Client: The target is structural protein P5 from Gammaproteobacteria, or possibly one domain of it.

Target sequence: MLHKAKQYTNLPRGIRNNNPLNIRENAGTDYQWEGERIKDDDPEFEEFTNPVYGIRAGARVLASYRRRGVVTLGDIIATWAPPTENDTESYINGVAQATGLQPYNTVEPNHYPALIAAMIRHENGIQPYSMELIRTGVALA

Starting nanobody: QLQLVESGGGLVQAGGSMRLSCAASRNIISYLMGWHRQAPGKQRELVAKIYDEFTVYADSVKGRFTISRDNTKNTVYLQMNSLKVEDTAVYYCAAQLITTYEEYWGQGTQVTVSS

Predicted structure:
């Protein structure tokens, strides 16, 4: 007898929140991201009205890293996902494989769409967005 | 090469409204379009961006300014309401091709808000 195909019925937290890079809410007193939901159903992580704005928020964090001199793939991921809360080496290796970059390579802004796609995959287990949507969020940053 | 020409600037009293236009020399559908401004002695700052249906605003203009586009006219607009003296600046239209990051800028239009 054939088993019925298991249907995916639950979305990961980041996908449900339109915050696929899992931006945390501790950004100060009144700071609000563009496209942030008014109602806060998740006190730990940001919630957006559309994934474009969640991806934009992630791209702005990457741009901030670049301004501070955090520019290699390895340093970016270690800053994003410190070892105290994450398996950072596994994350770096996964993103390196997905992007074709080495951990010591400098990430330029034109790498951000591919980098963000790989990070979304790592953070959520799936990457459900078109590259056009990801590029749109990056362009709006 | 994309050329951008701003128009609609001028003198307006505080509390008033004004609409800026930016005419592009070619189709703008694939471009991130935006408005920036530069007051005397200050750095140029973002005012608003638009790509597709999505918009972003500087905090200082949220609720007062609206960016929009008309792709059939290759034109981007900035509707400015509830103007304040601190909105006085040269306003620049900008375009960025999202695939290459190449930028194009207009020559600017002066907006002066008197008290």
């Amino acid at each position: 007898m054939l088993h019925k195909a298991k249907q995916y019925t639950n979305l990961p937290r980041g996908i449900r929140n339109n915050n696929p890079l899992n931006i945390r809410e501790n950004a100060g007193t009144d700071y609000q991201w563009e496209g942030e939901r008014i109602k806060d159903d998740d006190p730990e992580f940001e919630e957006f009205t559309n994934p474009v704005y969640g991806i934009r928020a992630g791209a702005r964090v990457l741009a901030s890293y670049r301004r501070r001199g955090v520019v290699t793939l390895g340093d970016i991921i270690a800053t994003w996902a410190p070892p105290t809360e994450n398996d950072t080496e596994s994350y770096i290796n996964g993103v390196a494989q997905a992007t074709g970059l080495q951990p010591y390579n400098t990430v330029e802004p034109n790498h951000y769409p591919a980098l963000i796609a790989a990070m979304i995959r790592h953070e959520n287990g799936i990457q459900p967005y078109s590259m056009e949507l990801i590029r749109t969020g990056v362009a709006l940053a | 090469q994309l050329q951008l020409v701003e128009s609609g600037g001028g003198l307006v009293q505080a509390g008033g409204s004004m609409r800026l236009s930016c005419a592009a020399s070619r189709n703008i559908i694939s471009y991130l379009m935006g408005w920036h401004r530069q007051a005397p002695g200050k750095q140029r700052e973002l005012v608003a961006k638009i790509y597709d249906e999505f918009t972003v605003y500087a905090d200082s203009v949220k609720g007062r300014f609206t960016i929009s586009r008309d792709n059939t006219k290759n034109t981007v607009y900035l509707q400015m309401n509830s103007l304040k003296v601190e909105d006085t600046a040269v306003y620049y239209c900008a375009a960025q091709l999202i695939t290459t990051y190449e930028e194009y800028w207009g020559q600017g239009t002066q907006v002066t808000v008197s008290s």

What is the site like?

Consultant: It is a mostly helical surface that includes the target's C-terminal end. The nanobody meets it mainly through CDR2, with help from CDR1 and CDR3. Every structure and outcome here is a computational prediction, not a measurement. Residues are numbered sequentially along each chain, without an antibody scheme, and each trial is compared with the reference, the best design so far.

Client: Take V56Y first. The binder's V56, in CDR2, rests against target R56 and L140. Does predicted binding go down?

Consultant: Yes, it goes down sharply, and the variant has no reliable placement on the target. A tyrosine ring may need more room than this compact valine has.

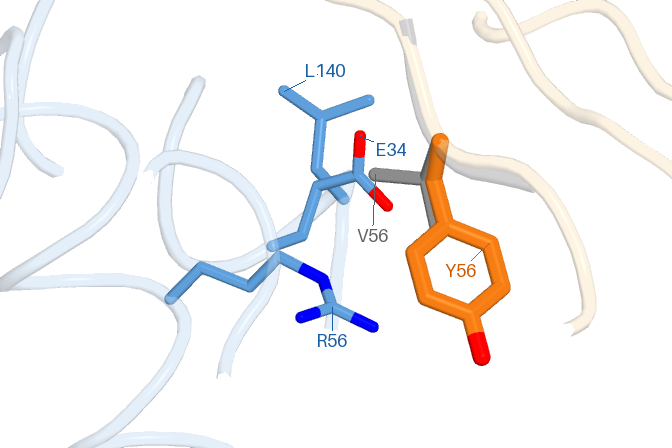
V56Y is shown with the old side chain in gray, the new one in orange, and target E34, R56 and L140 in blue. Throughout, dashed lines are the polar contacts of just the one model drawn; the text goes by what most predictions agree on, which may be fewer bonds.

Client: K49, also in CDR2, lies against target L140 and hydrogen bonds to the backbone of A141. Is predicted binding gained or reduced with K49Y?

Consultant: Greatly reduced, with no trustworthy bound structure. Lysine offers a flexible stem for packing and a charged tip for the backbone, a pairing that a rigid ring probably cannot reproduce.

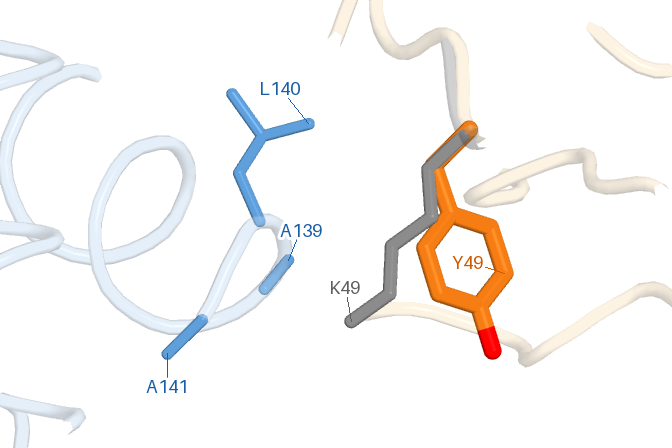
K49Y is shown beside target A139, L140 and A141.

Client: L32 in CDR1 touches target A139 and L140, while Y101 in CDR3 touches target N110. Would L32W with Y101F help or hurt?

Consultant: Hurt, and badly, in the prediction. No dependable complex emerges. I suspect the bulky tryptophan more than the lost hydroxyl, but the trial does not separate them.

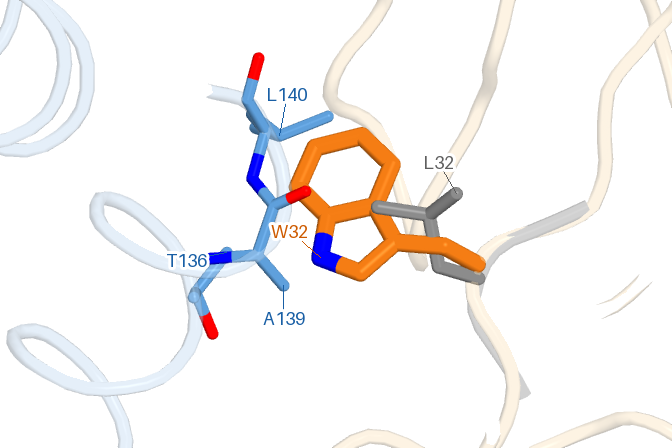
L32W is shown near target T136, A139 and L140.

Client: Y51 in CDR2 sits against target T136, and Y101 against target N110. True or false: Y51H with Y101M changes predicted binding very little.

Consultant: False; predicted binding improves, and both mutations enter the reference. H51 keeps the T136 contact, while M101 reaches target P109 as well as N110. Flexible methionine may follow that surface better, though neither mutation can take the credit alone.

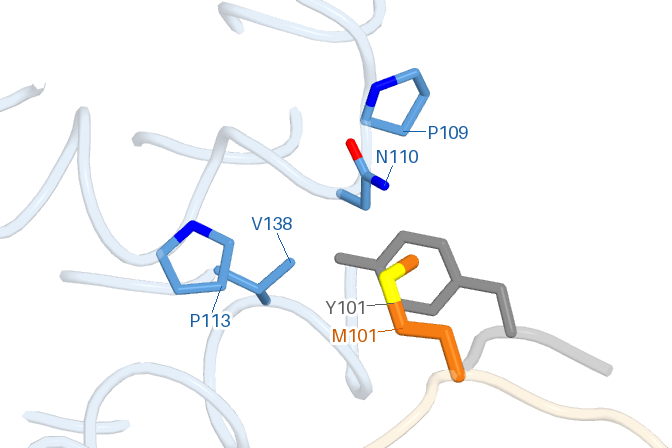
Y101M is shown with target P109, N110, P113 and V138.

Client: V56 touches target R56 and L140, and M101 now touches target P109 and N110. After V56F with M101L, does modelled binding fall?

Consultant: Yes, steeply, and the binding geometry becomes uncertain. Given the tyrosine result, an aromatic ring at binder position 56 is the likelier cause, although the leucine may contribute.

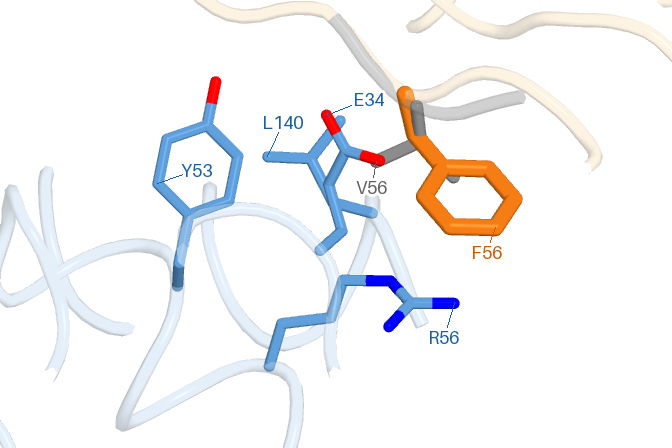
V56F is shown among target E34, Y53, R56 and L140.

Client: T99 in CDR3 only grazes target R135. Is predicted binding gained or reduced with T99A?

Consultant: Gained, so A99 is carried forward. It still only grazes R135, but its neighbours change. The binder's Q96 now meets target A139, the I98 backbone hydrogen bonds to target R135, and M101 leaves target P109 and N110 for R135. The binder's T55 loses its backbone hydrogen bond to target Y53. Removing a branched side chain plausibly lets CDR3 settle against the C-terminal helix.

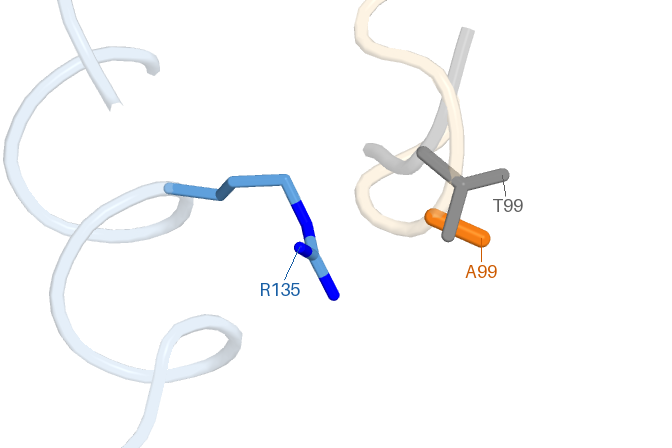
T99A is shown next to target R135.

Client: L32 contacts target A139 and L140, and F54 in CDR2 nestles among target N50, V52, Y53 and L140. Would L32W with F54M help or hurt?

Consultant: It is predicted to hurt severely, leaving no credible bound arrangement. Both trials containing W32 fare this way, which suggests crowding there, but the methionine's own effect is unknown.

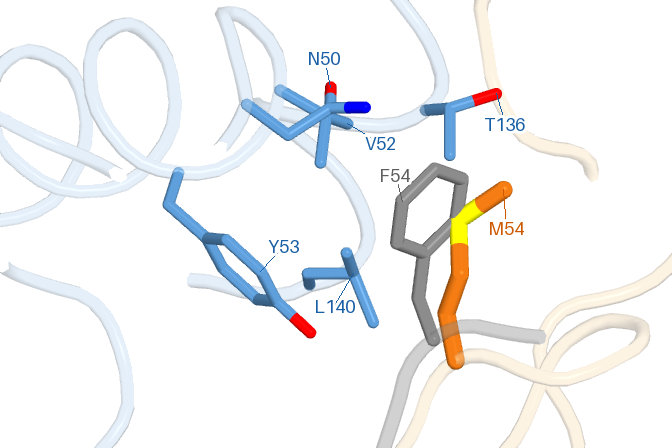
F54M is shown with target N50, V52, Y53 and L140.

Client: Consider F54L alone, replacing the ring that meets target N50, V52, Y53 and L140. True or false: computed binding changes very little.

Consultant: True, and the reference keeps F54. Leucine holds on to target V52 and L140 while giving up N50 and Y53. The hydrophobic contacts it retains may be the ones that matter most.

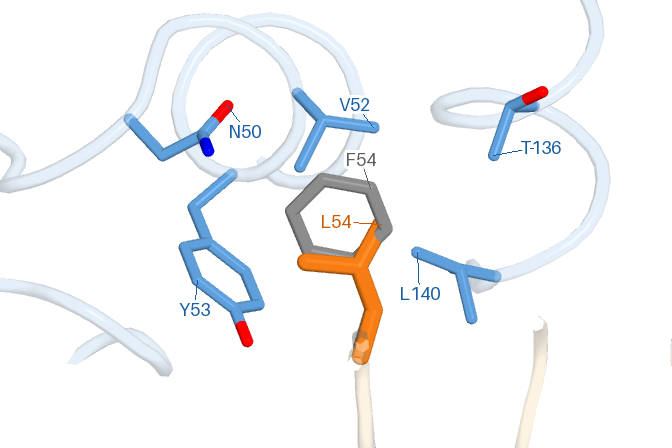
F54L is shown with target N50, V52, Y53 and L140.

Client: I98 in CDR3 hydrogen bonds through its backbone to target R135. After I98W, does predicted binding go down?

Consultant: Yes, a long way, and the nanobody cannot be placed with confidence. A backbone bond still depends on how the loop sits, and a large indole might disturb that.

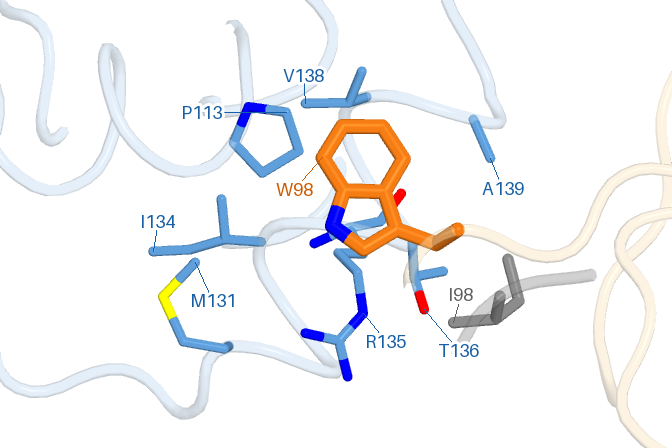
I98W is shown near target P113, R135, V138 and A139.

Client: L32 lies against target A139 and L140, and I98 has that backbone bond to target R135. Is modelled binding gained or reduced with L32V plus I98Y?

Consultant: Much reduced. V32 keeps the leucine's partners, and Y98 keeps the backbone bond, leans on target E132 and R135, and hydrogen bonds to E132. However, the binder's F54 and V56 both lose target L140. The new CDR3 contacts may come at the expense of the CDR2 fit.

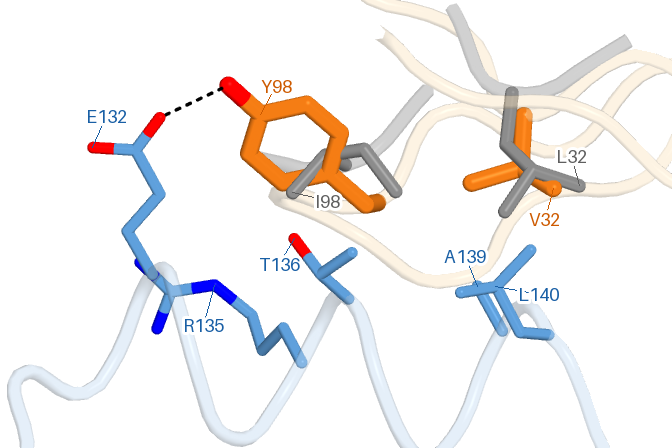
I98Y and L32V are shown with target E132, R135, T136, A139 and L140.

Client: Would L32E alone help or hurt, given that the leucine touches target A139 and L140?

Consultant: Hurt, by a wide predicted margin, with no well-defined complex. A carboxylate beside those nonpolar side chains would probably lose water without finding a compensating partner.

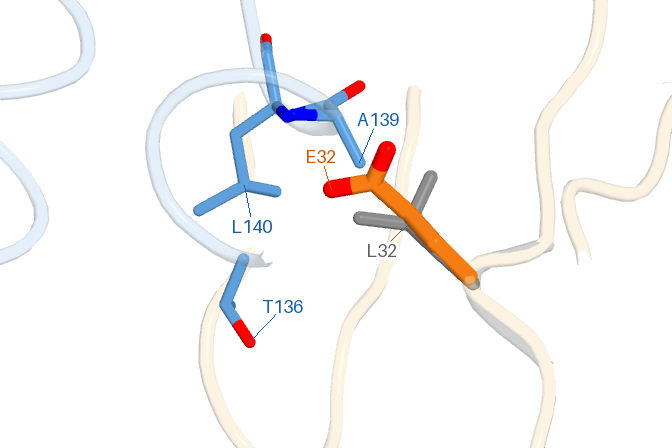
L32E is shown beside target T136, A139 and L140.

Client: L32 meets target A139 and L140, and H51 meets target T136. True or false: L32A with H51Y changes predicted binding very little.

Consultant: False; predicted binding improves, and the reference takes both mutations. A32 only brushes target A139, the restored Y51 rests on T136, and the binder's V56 loses target L140. These contacts do not explain the gain. Alanine might relieve crowding or make room for tyrosine, but their contributions are not separated.

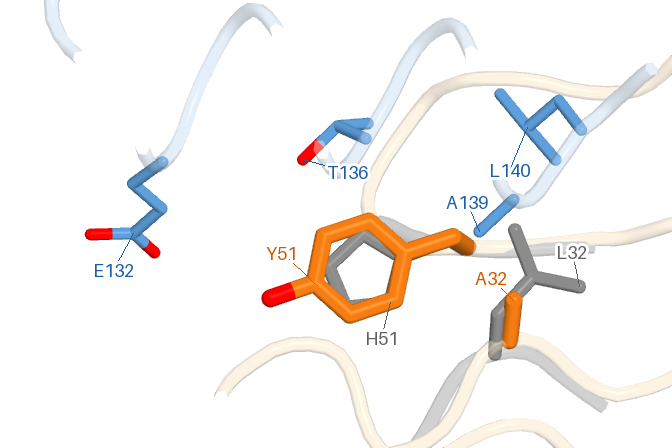
L32A and H51Y are shown with target E132, T136, A139 and L140.

Client: In this reference, M101 lies against target R135, V138 and A139. After M101L, does predicted binding drop?

Consultant: No, it stays about level, and M101 remains. Leucine keeps target V138 and A139 and trades R135 for P113. This patch seems to accept either nonpolar side chain, which also fits V56F being the trouble in the earlier pairing.

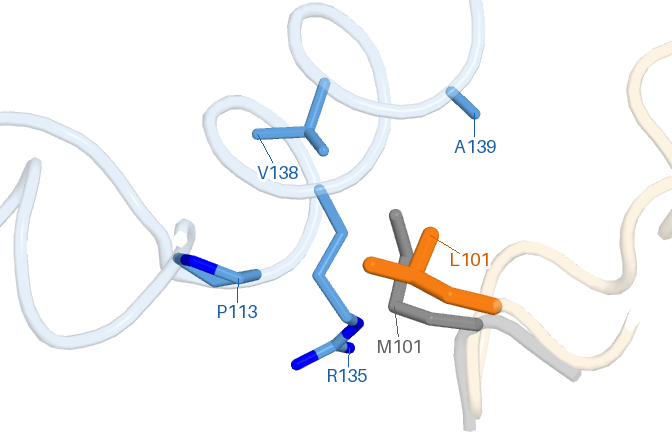
M101L is shown among target P113, R135, V138 and A139.

Client: A58 in CDR2 has no lasting contact with the target, and the I98 backbone bonds to target R135. Is computed binding gained or reduced with A58V plus I98Y?

Consultant: Heavily reduced, and the nanobody shifts. V58 makes no steady contact, while Y98 spreads over target P113, R135, V138 and A139. The binder's Y51 gains target A139 and L140, but its Q96 loses A139 and its M101 loses R135 and V138. Binder D52 also approaches target E132, bringing negative charges together. The ring may displace its CDR3 neighbours, though V58 could share the blame.

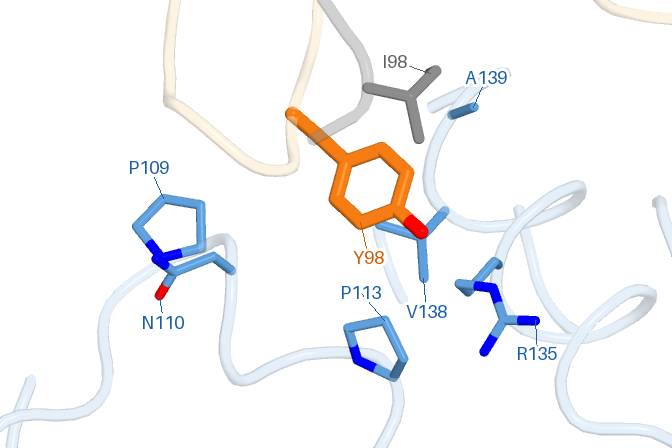
I98Y is shown with target P113, R135, V138 and A139.

Client: F54 contacts target N50, V52, Y53 and L140, while A99 skims target R135. Would F54Y with A99K help or hurt?

Consultant: Hurt, with a large predicted loss. The nanobody moves, Y54 retains only target V52, and K99 hardly reaches R135. The hydroxyl may suit the hydrophobic patch poorly, or lysine may be unwelcome near arginine; either could contribute.

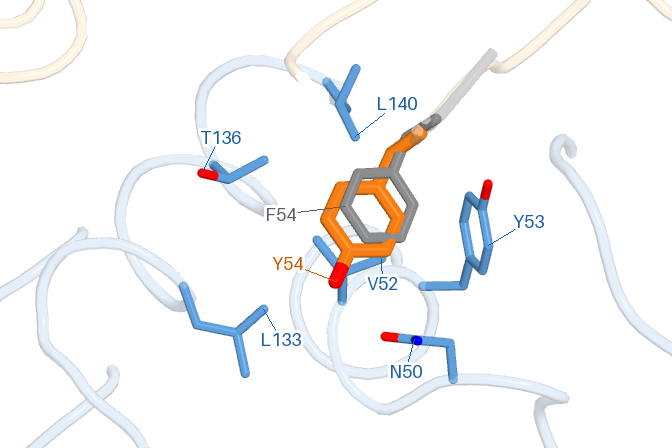
F54Y is shown near target N50, V52, Y53 and L140.

Client: Y51 rests on target T136, and T55 in CDR2 just brushes target Y53. True or false: Y51H with T55I changes modelled binding very little.

Consultant: False; modelled binding deteriorates greatly. The nanobody changes position, and neither new residue keeps a steady contact. Since H51 is tolerated in an earlier reference, I suspect T55I, although histidine may behave differently alongside A32.

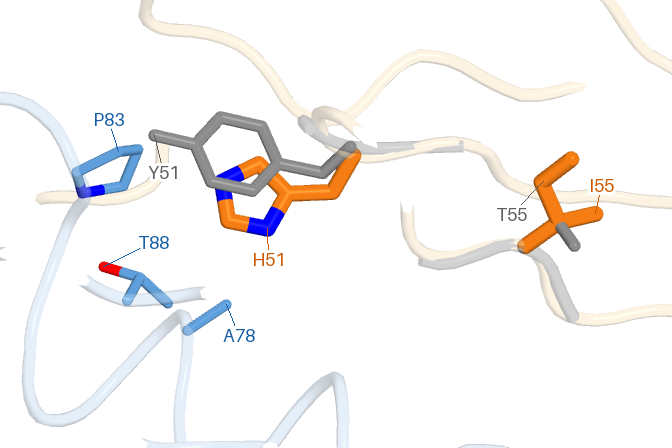
Y51H and T55I are shown with target A78, P83 and T88.

Client: Q96 in CDR3 touches target A139, and A99 is at the fringe of target R135. After Q96I with A99E, does predicted binding go down?

Consultant: No, it stays roughly level, so neither mutation is kept. I96 preserves the A139 contact, and E99 scarcely meets R135. An opposite charge nearby apparently adds little without a salt bridge, though the two mutations could offset each other.

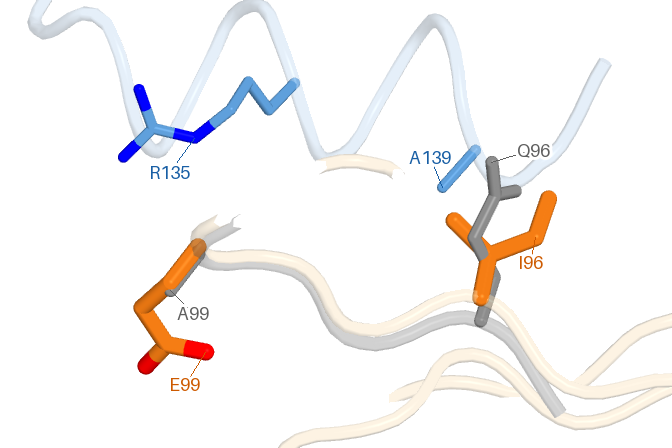
Q96I and A99E are shown beside target R135 and A139.

Client: K49 now hydrogen bonds to the backbones of target A139 and A141 and lies along L140. I98 has its backbone bond to target R135. Is predicted binding gained or reduced with K49D plus I98N?

Consultant: Strongly reduced, with no convincing bound structure. Aspartate is short and negative and cannot donate the lysine's hydrogen bonds, which is a likely cause. Asparagine may also unsettle CDR3.

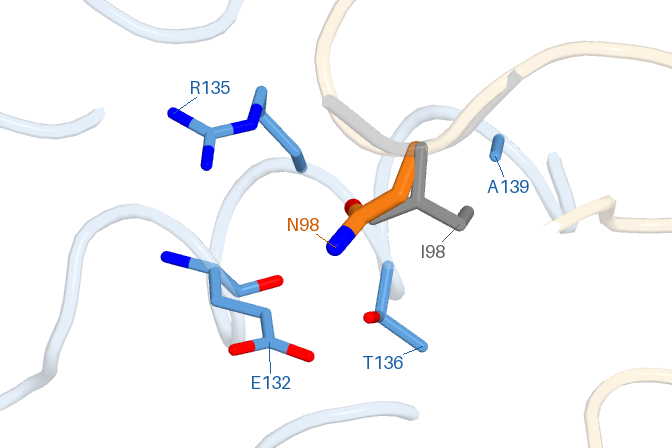
I98N is shown with target E132, R135, T136 and A139.

Client: Which design ranks best overall?

Consultant: The one that differs from the start by L32A, T99A and Y101M, with tyrosine back at position 51. Its predicted binding is far better than the start's, and its interface is modelled with confidence.

Its sequence: QLQLVESGGGLVQAGGSMRLSCAASRNIISYAMGWHRQAPGKQRELVAKIYDEFTVYADSVKGRFTISRDNTKNTVYLQMNSLKVEDTAVYYCAAQLIATMEEYWGQGTQVTVSS

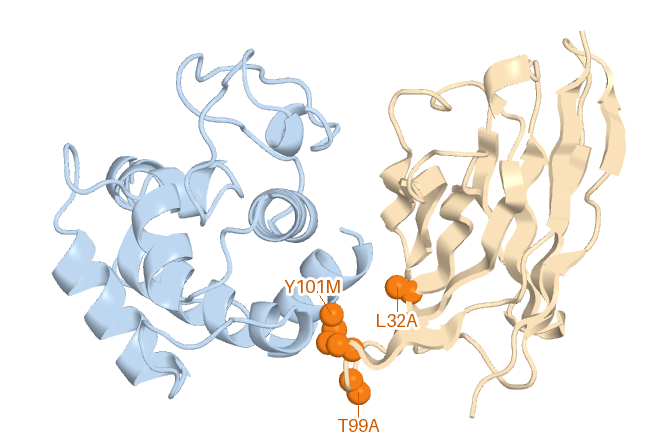
The whole complex is shown with the target in pale blue, the binder in pale orange, and the side chains from L32A, T99A and Y101M as orange spheres.

Client: So what does this target want from a binder?

Consultant: In CDR2, the predictions favor lysine at 49, donating hydrogen bonds to the target's C-terminal backbone, and a ring at 51 against target T136. They favor phenylalanine or leucine at 54 against target V52 and L140, and compact valine at 56 beside target Y53 and R56.

In CDR3, they favor glutamine or perhaps isoleucine at 96 on target A139, isoleucine at 98 with its backbone bonded to target R135, and methionine or leucine at 101 against target V138 and A139. Alanine suits binder position 99, and apparently 32, despite hardly touching the target.

They disfavor aromatic rings at binder positions 49, 56 and 98, and glutamate at 32. Binder W32, D49, Y54 and I55 are also suspect, though seen only in paired mutations. Across this site, modest side chains that let both loops sit well tend to rank above bulky replacements, even ones that add contacts.